The target was small ribosomal subunit protein uS17 from the TACK group.

Target sequence: MSLRKLPDYIVRDVNPPSSECNDKNCPWHGKINLRKGILEGEVISTKMTGTVTVLVEYLLYSKKYNRYERRRSKIHAHLPPCITVKEGDKVRIAEVRRLAKTVSHVVVGTLSKQS

Starting antibody Fv, numbered sequentially along each of VH and VL: VH: QVQLQESGPGLVAPSQSLSITCTVSGFSLINSGDNWVRQPPGKGLEWLGMIDYNGFTEYNSALKSRLSISKDNSKSQVFLKMNSLHTDDTARYYCAREYFSNMAYWGQGTTVTVSS VL: DIVLTQSPASLSASVGETVTITCRASGNIDKLLAWYQQKQGKSPQLLVYYASRLDDGVPSRFSGSGSGTQYSLKINSLQPDDFGSYYCQHYLSNPTFGGGTKLEIK

Predicted structure:
Amino acid sequence: MSLRKLPDYIVRDVNPPSSECNDKNCPWHGKINLRKGILEGEVISTKMTGTVTVLVEYLLYSKKYNRYERRRSKIHAHLPPCITVKEGDKVRIAEVRRLAKTVSHVVVGTLSKQS
Amino acid sequence: QVQLQESGPGLVAPSQSLSITCTVSGFSLINSGDNWVRQPPGKGLEWLGMIDYNGFTEYNSALKSRLSISKDNSKSQVFLKMNSLHTDDTARYYCAREYFSNMAYWGQGTTVTVSS
Amino acid sequence: DIVLTQSPASLSASVGETVTITCRASGNIDKLLAWYQQKQGKSPQLLVYYASRLDDGVPSRFSGSGSGTQYSLKINSLQPDDFGSYYCQHYLSNPTFGGGTKLEIK
Repeated sequence: MSLRKLPDYIVRDVNPPSSECNDKNCPWHGKINLRKGILEGEVISTKMTGTVTVLVEYLLYSKKYNRYERRRSKIHAHLPPCITVKEGDKVRIAEVRRLAKTVSHVVVGTLSKQS
Repeated sequence: QVQLQESGPGLVAPSQSLSITCTVSGFSLINSGDNWVRQPPGKGLEWLGMIDYNGFTEYNSALKSRLSISKDNSKSQVFLKMNSLHTDDTARYYCAREYFSNMAYWGQGTTVTVSS
Repeated sequence: DIVLTQSPASLSASVGETVTITCRASGNIDKLLAWYQQKQGKSPQLLVYYASRLDDGVPSRFSGSGSGTQYSLKINSLQPDDFGSYYCQHYLSNPTFGGGTKLEIK
């Protein structure tokens, strides 16, 4: 099975999948539509089957102070079977259609720490 | 690898302004911020503020009125300016780069003495 | 703002001992806590993040733990190279540091 050609801003510095899979929700092997919501974060839990919890940083607009504030939040992302992660890994996730009550992102892959 | 080098004036008179430059070399990822932290002699660490790749800034709320952090991405430099200096602003000033929210890379720091 | 209270302020111990340093937060920081080591005359270095994860290259005799408002750093089998100051730091929002713990080797 051939990999999808994905835009550079999605795959830059991302390690490609380690195997092939038949997951329709895989950004590499499936046909799921990736939205513009691209985030990077740290995997803090792999306890759920097929799903990882990713700690991400985002800016929250505060009307009280009329400014953005830096915040951190947990996002649940679908983990394709062709991608292996462990707690502490840095990953890129992409926004997709709602896959479950709390899952609206998919793991694209792990990020390499450059030397 | 990521390396940071602070360059500052050494000695500054009270009521004047402090300007410190942090020169950063090496690779940085999205979600990187550059932080300023100071340490008065014999005392602990105090966070001053940060600037991210896109220019978003945050400051220590107690010092916000005197601080300005800016950068020049083309020169890989981050700047700290502090106005209305007091003698208790004497400290070693560090810049530190984040790796996924944690200050993983630190410069050696530069000592600034505020004295007549 | 979140205040971190670190204890003890100073500690003397012999090589080979196990020591524990504590950090109490004024509100829940949900494991968004890091530990830094600063050897005499050197810059701080990251040791632990997300309360319990060791940064790359940190010896396994260091361990972090805690949740909510209570956190600790444990150093097993203390080595001469572990001498220095230790700081906790939260990153739930604008970071703040604890007051530090100076570890002196007897």

Every structure and binding effect described here was computed, and none was measured.

## Candidate 1: VL Ser93

Changing VL serine 93 to leucine, in CDR-L3, left the modelled interaction about the same. The serine had only grazed the target's Arg71 and Arg72, whereas the longer leucine rested against Arg71. This added contact brought no clear benefit, and the starting design was kept.

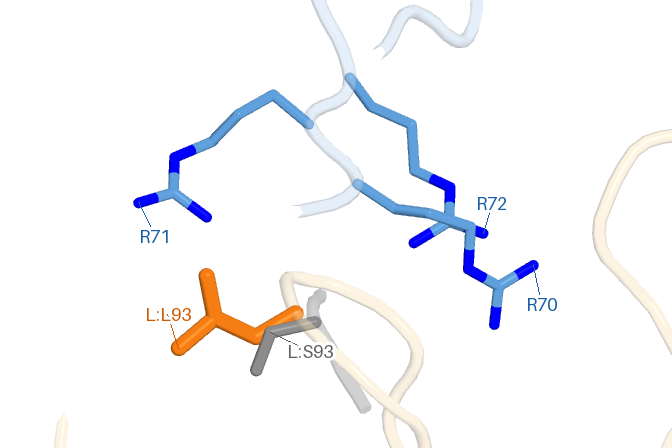
VL serine 93 to leucine is shown near target Arg70, Arg71 and Arg72, with the old side chain gray, the new one orange and the target's residues blue. Only one of the repeated predictions is pictured each time, with dashes for its possible hydrogen bonds; the discussion ignores those that don't recur across predictions.

## Candidate 2: VH Phe100

With VH phenylalanine 100 changed to methionine, the modelled interaction became much weaker. This CDR-H3 ring had lain against the target's Glu40, Gly41, Lys90 and Leu111, and the variant could not be placed reliably. Methionine is also hydrophobic, so the ring's flat, rigid shape may have mattered more than hydrophobicity alone.

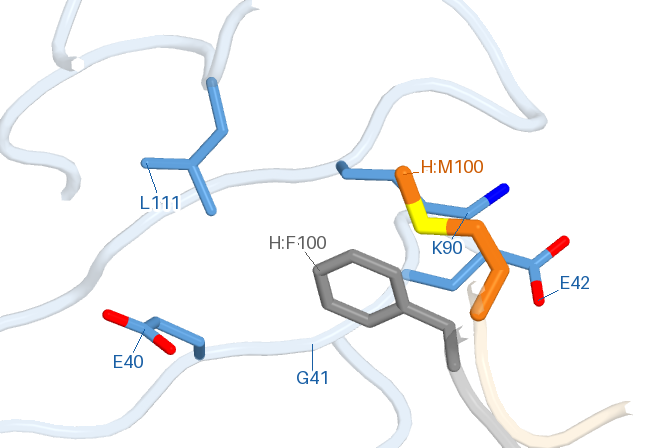
VH phenylalanine 100 to methionine is overlaid on the earlier pose, beside target Glu40, Gly41, Lys90 and Leu111.

## Candidate 3: VL Arg53

Substituting VL arginine 53 to asparagine, in CDR-L2, greatly weakened the modelled interaction. The arginine had formed salt bridges with the target's Glu42 and Glu87 and a hydrogen bond to the backbone of Ile44. No dependable pose emerged for the variant, probably because asparagine lacks the reach and positive charge suited to this acidic patch.

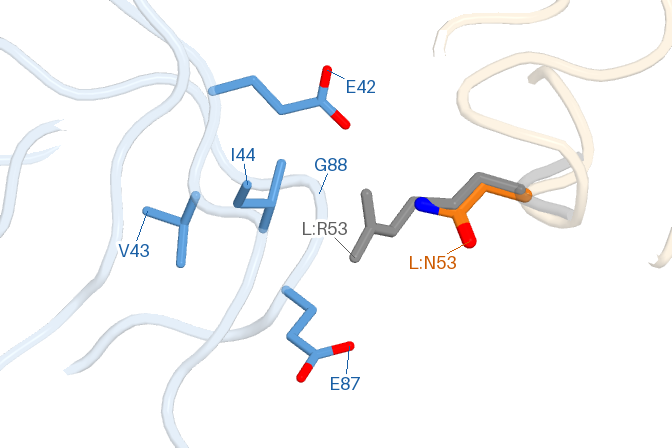
VL arginine 53 to asparagine is overlaid on the earlier pose, beside target Glu42, Ile44 and Glu87.

## Candidate 4: VL Leu32

The substitution of VL leucine 32 to glutamate also made the modelled interaction much weaker. In CDR-L1, the leucine had nestled against the target's Leu55 and Arg72. A glutamate might in principle pair with that arginine, but the variant's position was uncertain. Burying a charge beside the hydrophobic Leu55 may have been too costly.

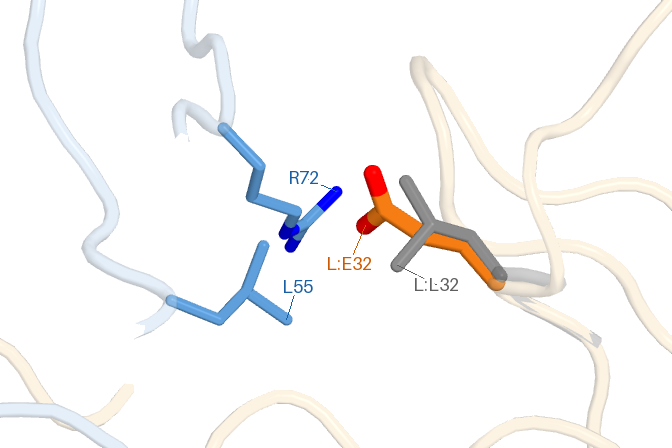
VL leucine 32 to glutamate is overlaid on the earlier pose, beside target Leu55 and Arg72.

## Candidate 5: VH Tyr99

When VH tyrosine 99 was changed to phenylalanine, the modelled interaction weakened sharply. The new CDR-H3 ring kept the tyrosine's contacts with the target's Lys90 and Lys113 and added Ser112, while VL Tyr49 gained a hydrogen bond to the backbone of target Gly88. These contacts did not explain why removing a hydroxyl cost so much.

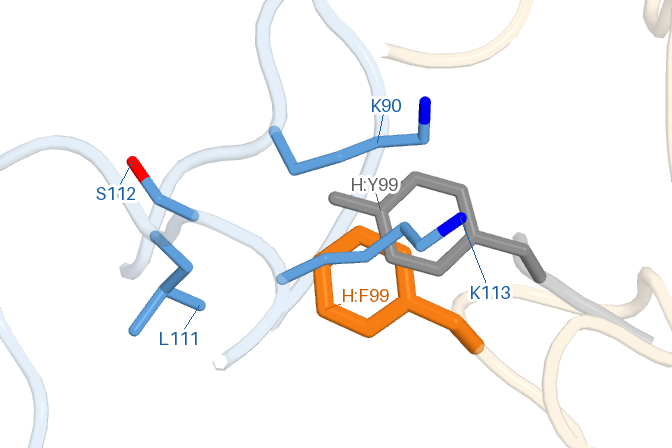
VH tyrosine 99 to phenylalanine is shown with target Lys90, Leu111, Ser112 and Lys113.

## Candidate 6: VL Leu92

Changing VL leucine 92 to tyrosine made the modelled interaction stronger. The CDR-L3 leucine had just brushed the target's Arg72, and the tyrosine made similarly faint contact with Arg70, Arg71 and Arg72. Elsewhere, VL Tyr50 came to rest against target Leu55, so the benefit may have been indirect. This candidate became the best design so far.

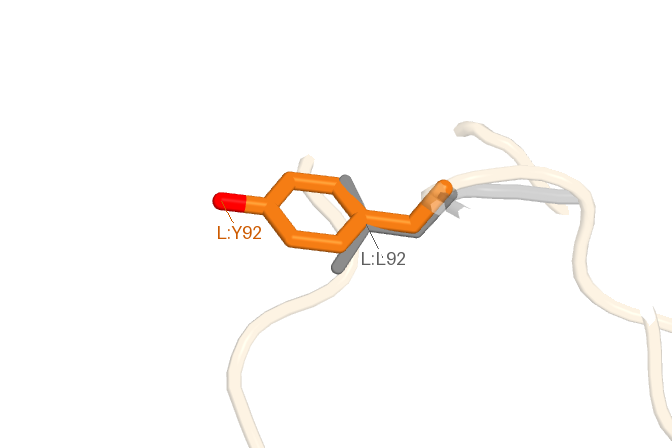
VL leucine 92 to tyrosine is shown, with no target residue close enough to be drawn.

## Candidate 7: VH Ser101

VH serine 101 to glycine, in CDR-H3, gave a weaker modelled interaction than the best design so far. The serine had hydrogen-bonded to the target's Glu57 and Arg72, whereas glycine scarcely reached Arg72. VH Tyr99 also lost contact with target Lys113, and VL Leu32 with target Leu55. A hydroxyl can both donate and accept hydrogen bonds, which probably suited it to these oppositely charged partners.

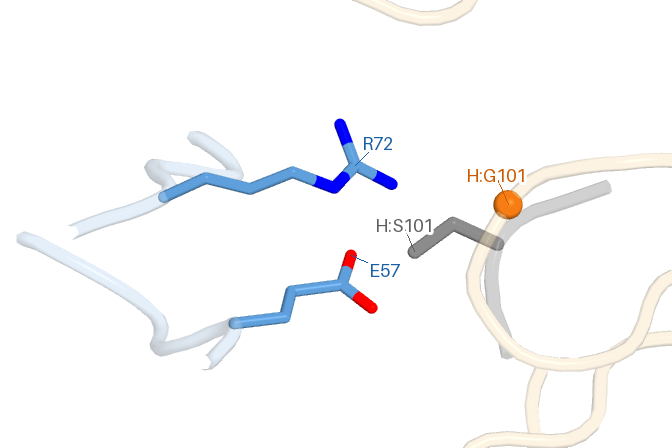
VH serine 101 to glycine is shown with target Glu57 and Arg72.

## Candidate 8: VH Ser101

Substituting VH serine 101 to threonine made the modelled interaction far weaker. Threonine retains a hydroxyl that might have served the target's Glu57 and Arg72, yet the complex could not be modelled with confidence. Its extra methyl group may have crowded the site or turned the hydroxyl away. Together with glycine, this suggested a need for a side chain both polar and very small.

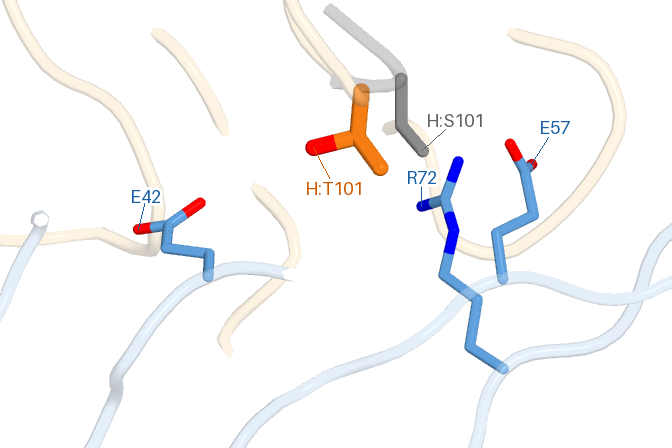
VH serine 101 to threonine is shown with target Glu42, Glu57 and Arg72.

## Candidate 9: VH Asn31

After VH asparagine 31 was changed to phenylalanine, the modelled interaction was much weaker. This CDR-H1 asparagine had hydrogen-bonded to the backbone of target Glu40 in the starting design, but only skimmed Glu40 and Gly41 in the best design so far. The variant had no reliable pose, perhaps because a bulky ring did not fit so near the target's strand.

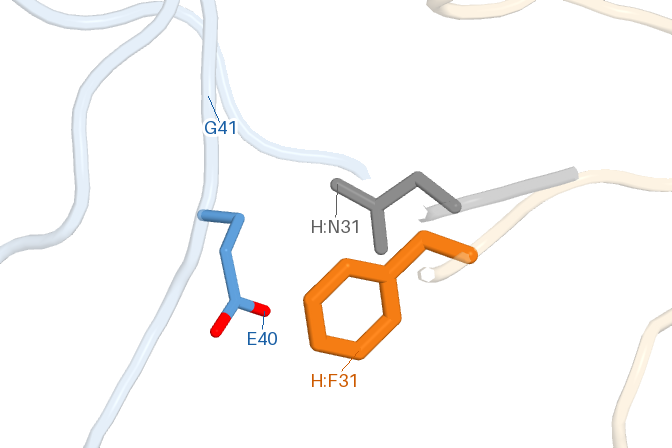
VH asparagine 31 to phenylalanine is overlaid on the earlier pose, beside target Glu40 and Gly41.

## Candidate 10: VH Ile30

The modelled interaction hardly changed on substituting VH isoleucine 30 to lysine. The isoleucine, also in CDR-H1, had leaned against the target's Glu40 and Leu111. The lysine made no lasting contact, even with the acidic Glu40. The isoleucine's contacts therefore seemed dispensable, although with nothing gained it stayed in the design.

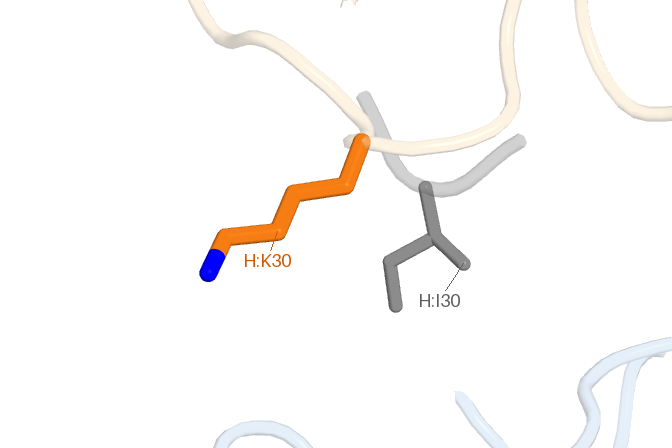
VH isoleucine 30 to lysine is shown with the old binder overlaid on the new pose and no target residue near enough to draw.

## Candidate 11: VH Tyr99

Substituting VH tyrosine 99 to tryptophan strengthened the modelled interaction. The larger ring kept the target's Lys90 and Lys113 and also covered Leu111 and Ser112. VH Tyr105 gained contact with target Lys113 and a hydrogen bond to the backbone of Gln114, and VH Val2 formed a backbone hydrogen bond with target Ser115. VL Leu32 lost its packing against target Leu55, as did VL Tyr91 against target Arg72.

Broader coverage of the target's C-terminal stretch probably outweighed those losses. Tryptophan also shares with tyrosine a polar group that phenylalanine lacks, though no contact showed a role for it. This candidate, which retained VL Tyr92, became the best design so far.

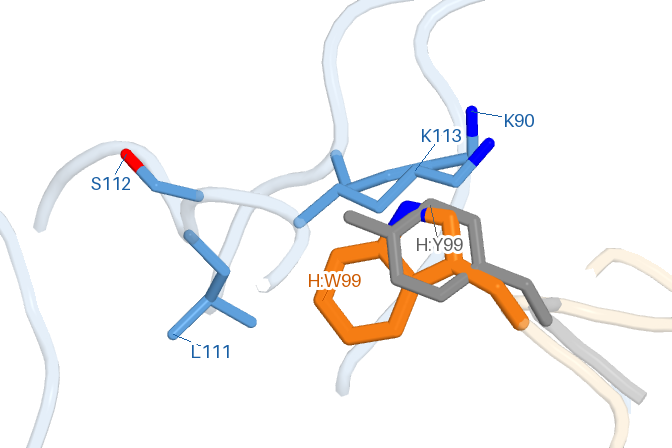
VH tyrosine 99 to tryptophan is shown with target Lys90, Leu111, Ser112 and Lys113.

## Candidate 12: VH Asp52

With VH aspartate 52 changed to tyrosine, in CDR-H2, the modelled interaction got weaker. The aspartate had hardly met the target's Leu59, while the tyrosine pressed against Leu59 and Arg70 and hydrogen-bonded to the latter. However, VH Phe56 and VH Glu58 lost their contacts with that arginine, including the glutamate's salt bridge. The new ring appeared to displace better partners.

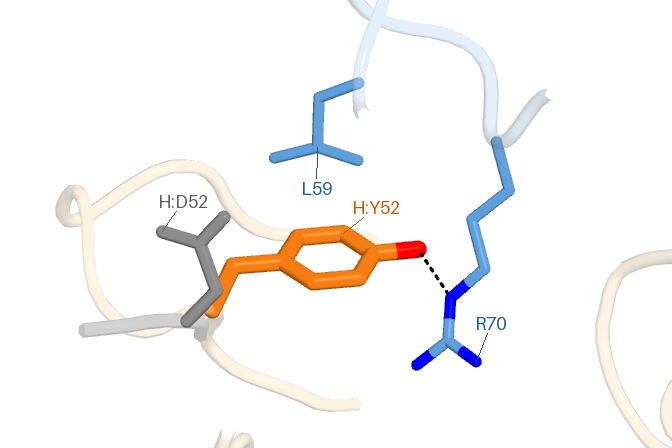
VH aspartate 52 to tyrosine is shown with target Leu59 and Arg70.

## Candidate 13: VH Glu98

Changing VH glutamate 98 to serine weakened the modelled interaction severely. The CDR-H3 glutamate had formed a salt bridge with the target's Arg70, whereas the short, neutral serine found no stable partner. VH Met50 lost contact with Arg70 too, and the hydrogen bonds from VH Ser101 to target Arg72 and VH Val2 to target Ser115 disappeared. New contacts by VH Phe100 and VL Tyr50 did not compensate, suggesting that the charge pair anchored its surroundings.

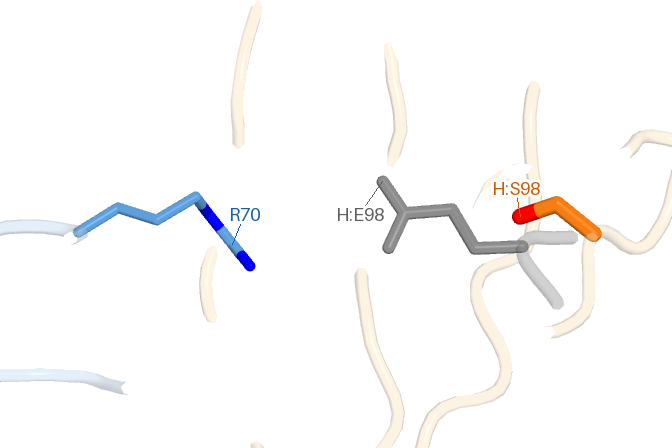
VH glutamate 98 to serine is shown with target Arg70.

## Candidate 14: VH Phe100

A much weaker modelled interaction followed the substitution of VH phenylalanine 100 to isoleucine. Like the ring, isoleucine touched the target's Glu40, Gly41 and Lys90. Its backbone even hydrogen-bonded to Lys90, and VH Asn102 and VL Tyr49 gained contacts with that lysine. Across the interface, however, VH Glu58 lost its salt bridge to target Arg70. The branched side chain may have shifted the fit, though the local contacts did not account for so large a loss.

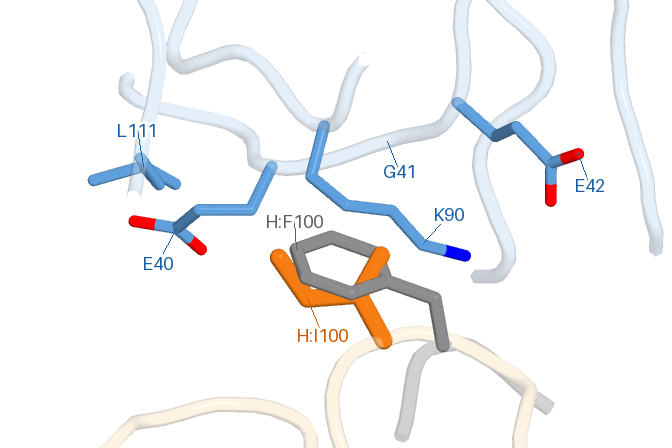
VH phenylalanine 100 to isoleucine is shown with target Glu40, Gly41, Lys90 and Leu111.

## Candidate 15: VH Phe56

The modelled interaction weakened when VH phenylalanine 56 was changed to aspartate. This CDR-H2 ring had spanned the target's Leu59, Tyr68 and Arg70. Aspartate kept only Tyr68, to which it hydrogen-bonded, and formed no salt bridge with the arginine. Despite some gains elsewhere, VH Met50 also lost target Arg70 and VH Ser101 lost its bond to target Arg72. The patch seemed to prefer a broad hydrophobic face to a small charged group.

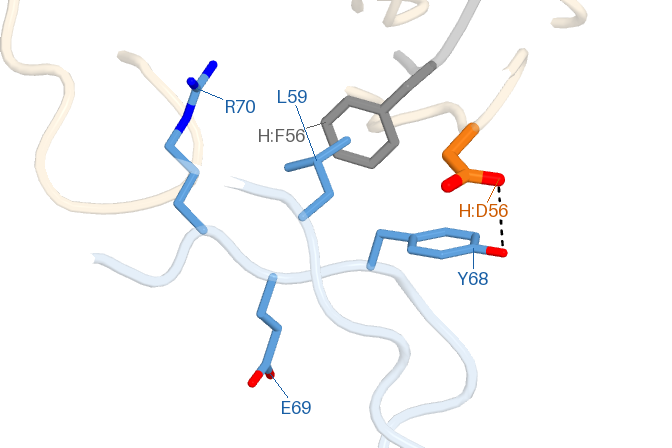
VH phenylalanine 56 to aspartate is shown with target Leu59, Tyr68 and Arg70.

## Candidate 16: VL Tyr49

Substituting VL tyrosine 49 to glutamate left the modelled interaction essentially unchanged. This framework tyrosine had lain against the target's Glu42 and Gly88 and hydrogen-bonded to the Gly88 backbone. The glutamate formed a salt bridge with target Lys90 but sat near the like charge of Glu42. Attraction and repulsion may have roughly cancelled, as may the gains and losses elsewhere. The tyrosine was kept.

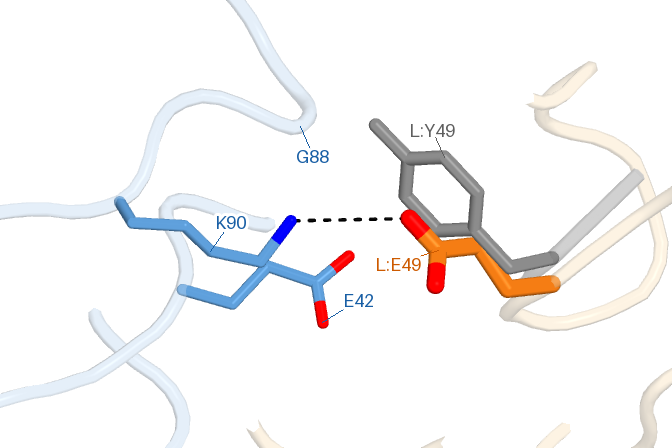
VL tyrosine 49 to glutamate is shown with target Glu42, Gly88 and Lys90.

## Candidate 17: VH Phe100

Changing VH phenylalanine 100 to glycine made the modelled interaction weaker, by a smaller margin than methionine or isoleucine had. The ring's packing against the target's Glu40, Gly41 and Lys90 gave way to faint contact with Glu42 and Lys90. VH Val2 and VH Tyr105 lost their hold on target Ser115 and Gln114, although VL Leu32 and VL Tyr91 regained contacts. An empty space may have been less disruptive than a side chain of the wrong shape.

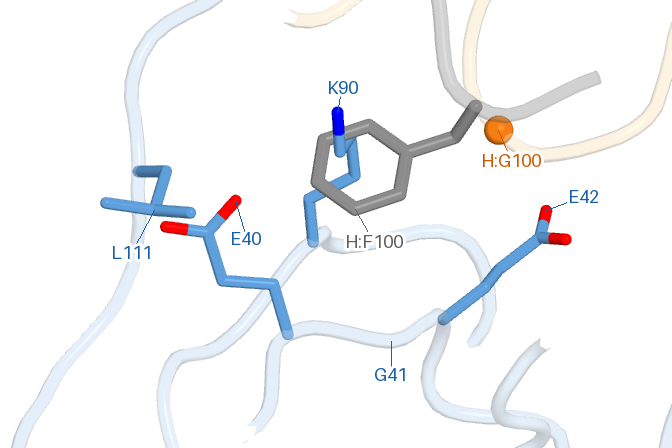
VH phenylalanine 100 to glycine is shown with target Glu40, Gly41, Glu42 and Lys90.

## Candidate 18: VL Tyr49

With VL tyrosine 49 changed to histidine, the modelled interaction stayed about level. Histidine exchanged the tyrosine's contacts with the target's Glu42 and Gly88 for a hydrogen bond to Glu42. As with glutamate, a different polar contact apparently served about as well, and the substitution was not carried forward.

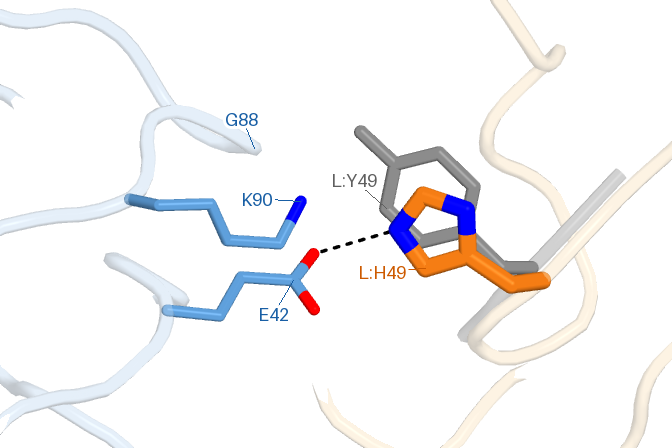
VL tyrosine 49 to histidine is shown with target Glu42, Gly88 and Lys90.

## What the predictions favored

The best design overall was candidate 11, carrying VL leucine 92 to tyrosine and VH tyrosine 99 to tryptophan. Its modelled interaction was stronger than the starting design's, and its interface was predicted with confidence.

Final sequence: VH: QVQLQESGPGLVAPSQSLSITCTVSGFSLINSGDNWVRQPPGKGLEWLGMIDYNGFTEYNSALKSRLSISKDNSKSQVFLKMNSLHTDDTARYYCAREWFSNMAYWGQGTTVTVSS VL: DIVLTQSPASLSASVGETVTITCRASGNIDKLLAWYQQKQGKSPQLLVYYASRLDDGVPSRFSGSGSGTQYSLKINSLQPDDFGSYYCQHYYSNPTFGGGTKLEIK

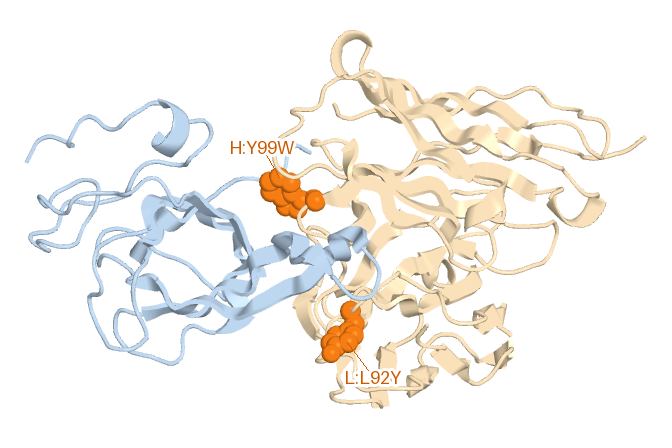
The whole final complex is shown with the target pale blue, the binder pale orange and the side chains that differ from the start as orange spheres.

The predictions favored a binder whose CDR-H3 supplied an acidic side chain at VH 98 for target Arg70, tryptophan at VH 99 for Lys90 and the stretch from Leu111 to Lys113, a flat aromatic ring at VH 100 over Glu40 and Gly41, and serine at VH 101 for Glu57 and Arg72. Around that loop, they favored an aromatic at VH 56 against target Leu59, Tyr68 and Arg70, a long positive side chain at VL 53 for target Glu87, and a hydrophobic one at VL 32 beside target Arg72. Tyrosine helped at VL 92 despite little direct contact, while VH 30, VL 49 and VL 93 tolerated the substitutions tried.

The predictions disfavored added bulk at VH 31, VH 52 and VH 101, negative charge at VL 32 and VH 56, phenylalanine at VH 99, and losing the ring at VH 100, the hydroxyl at VH 101 or the charges at VH 98 and VL 53. New local contacts did not pay off when they came at the expense of the binder's existing hold on the target's Arg70.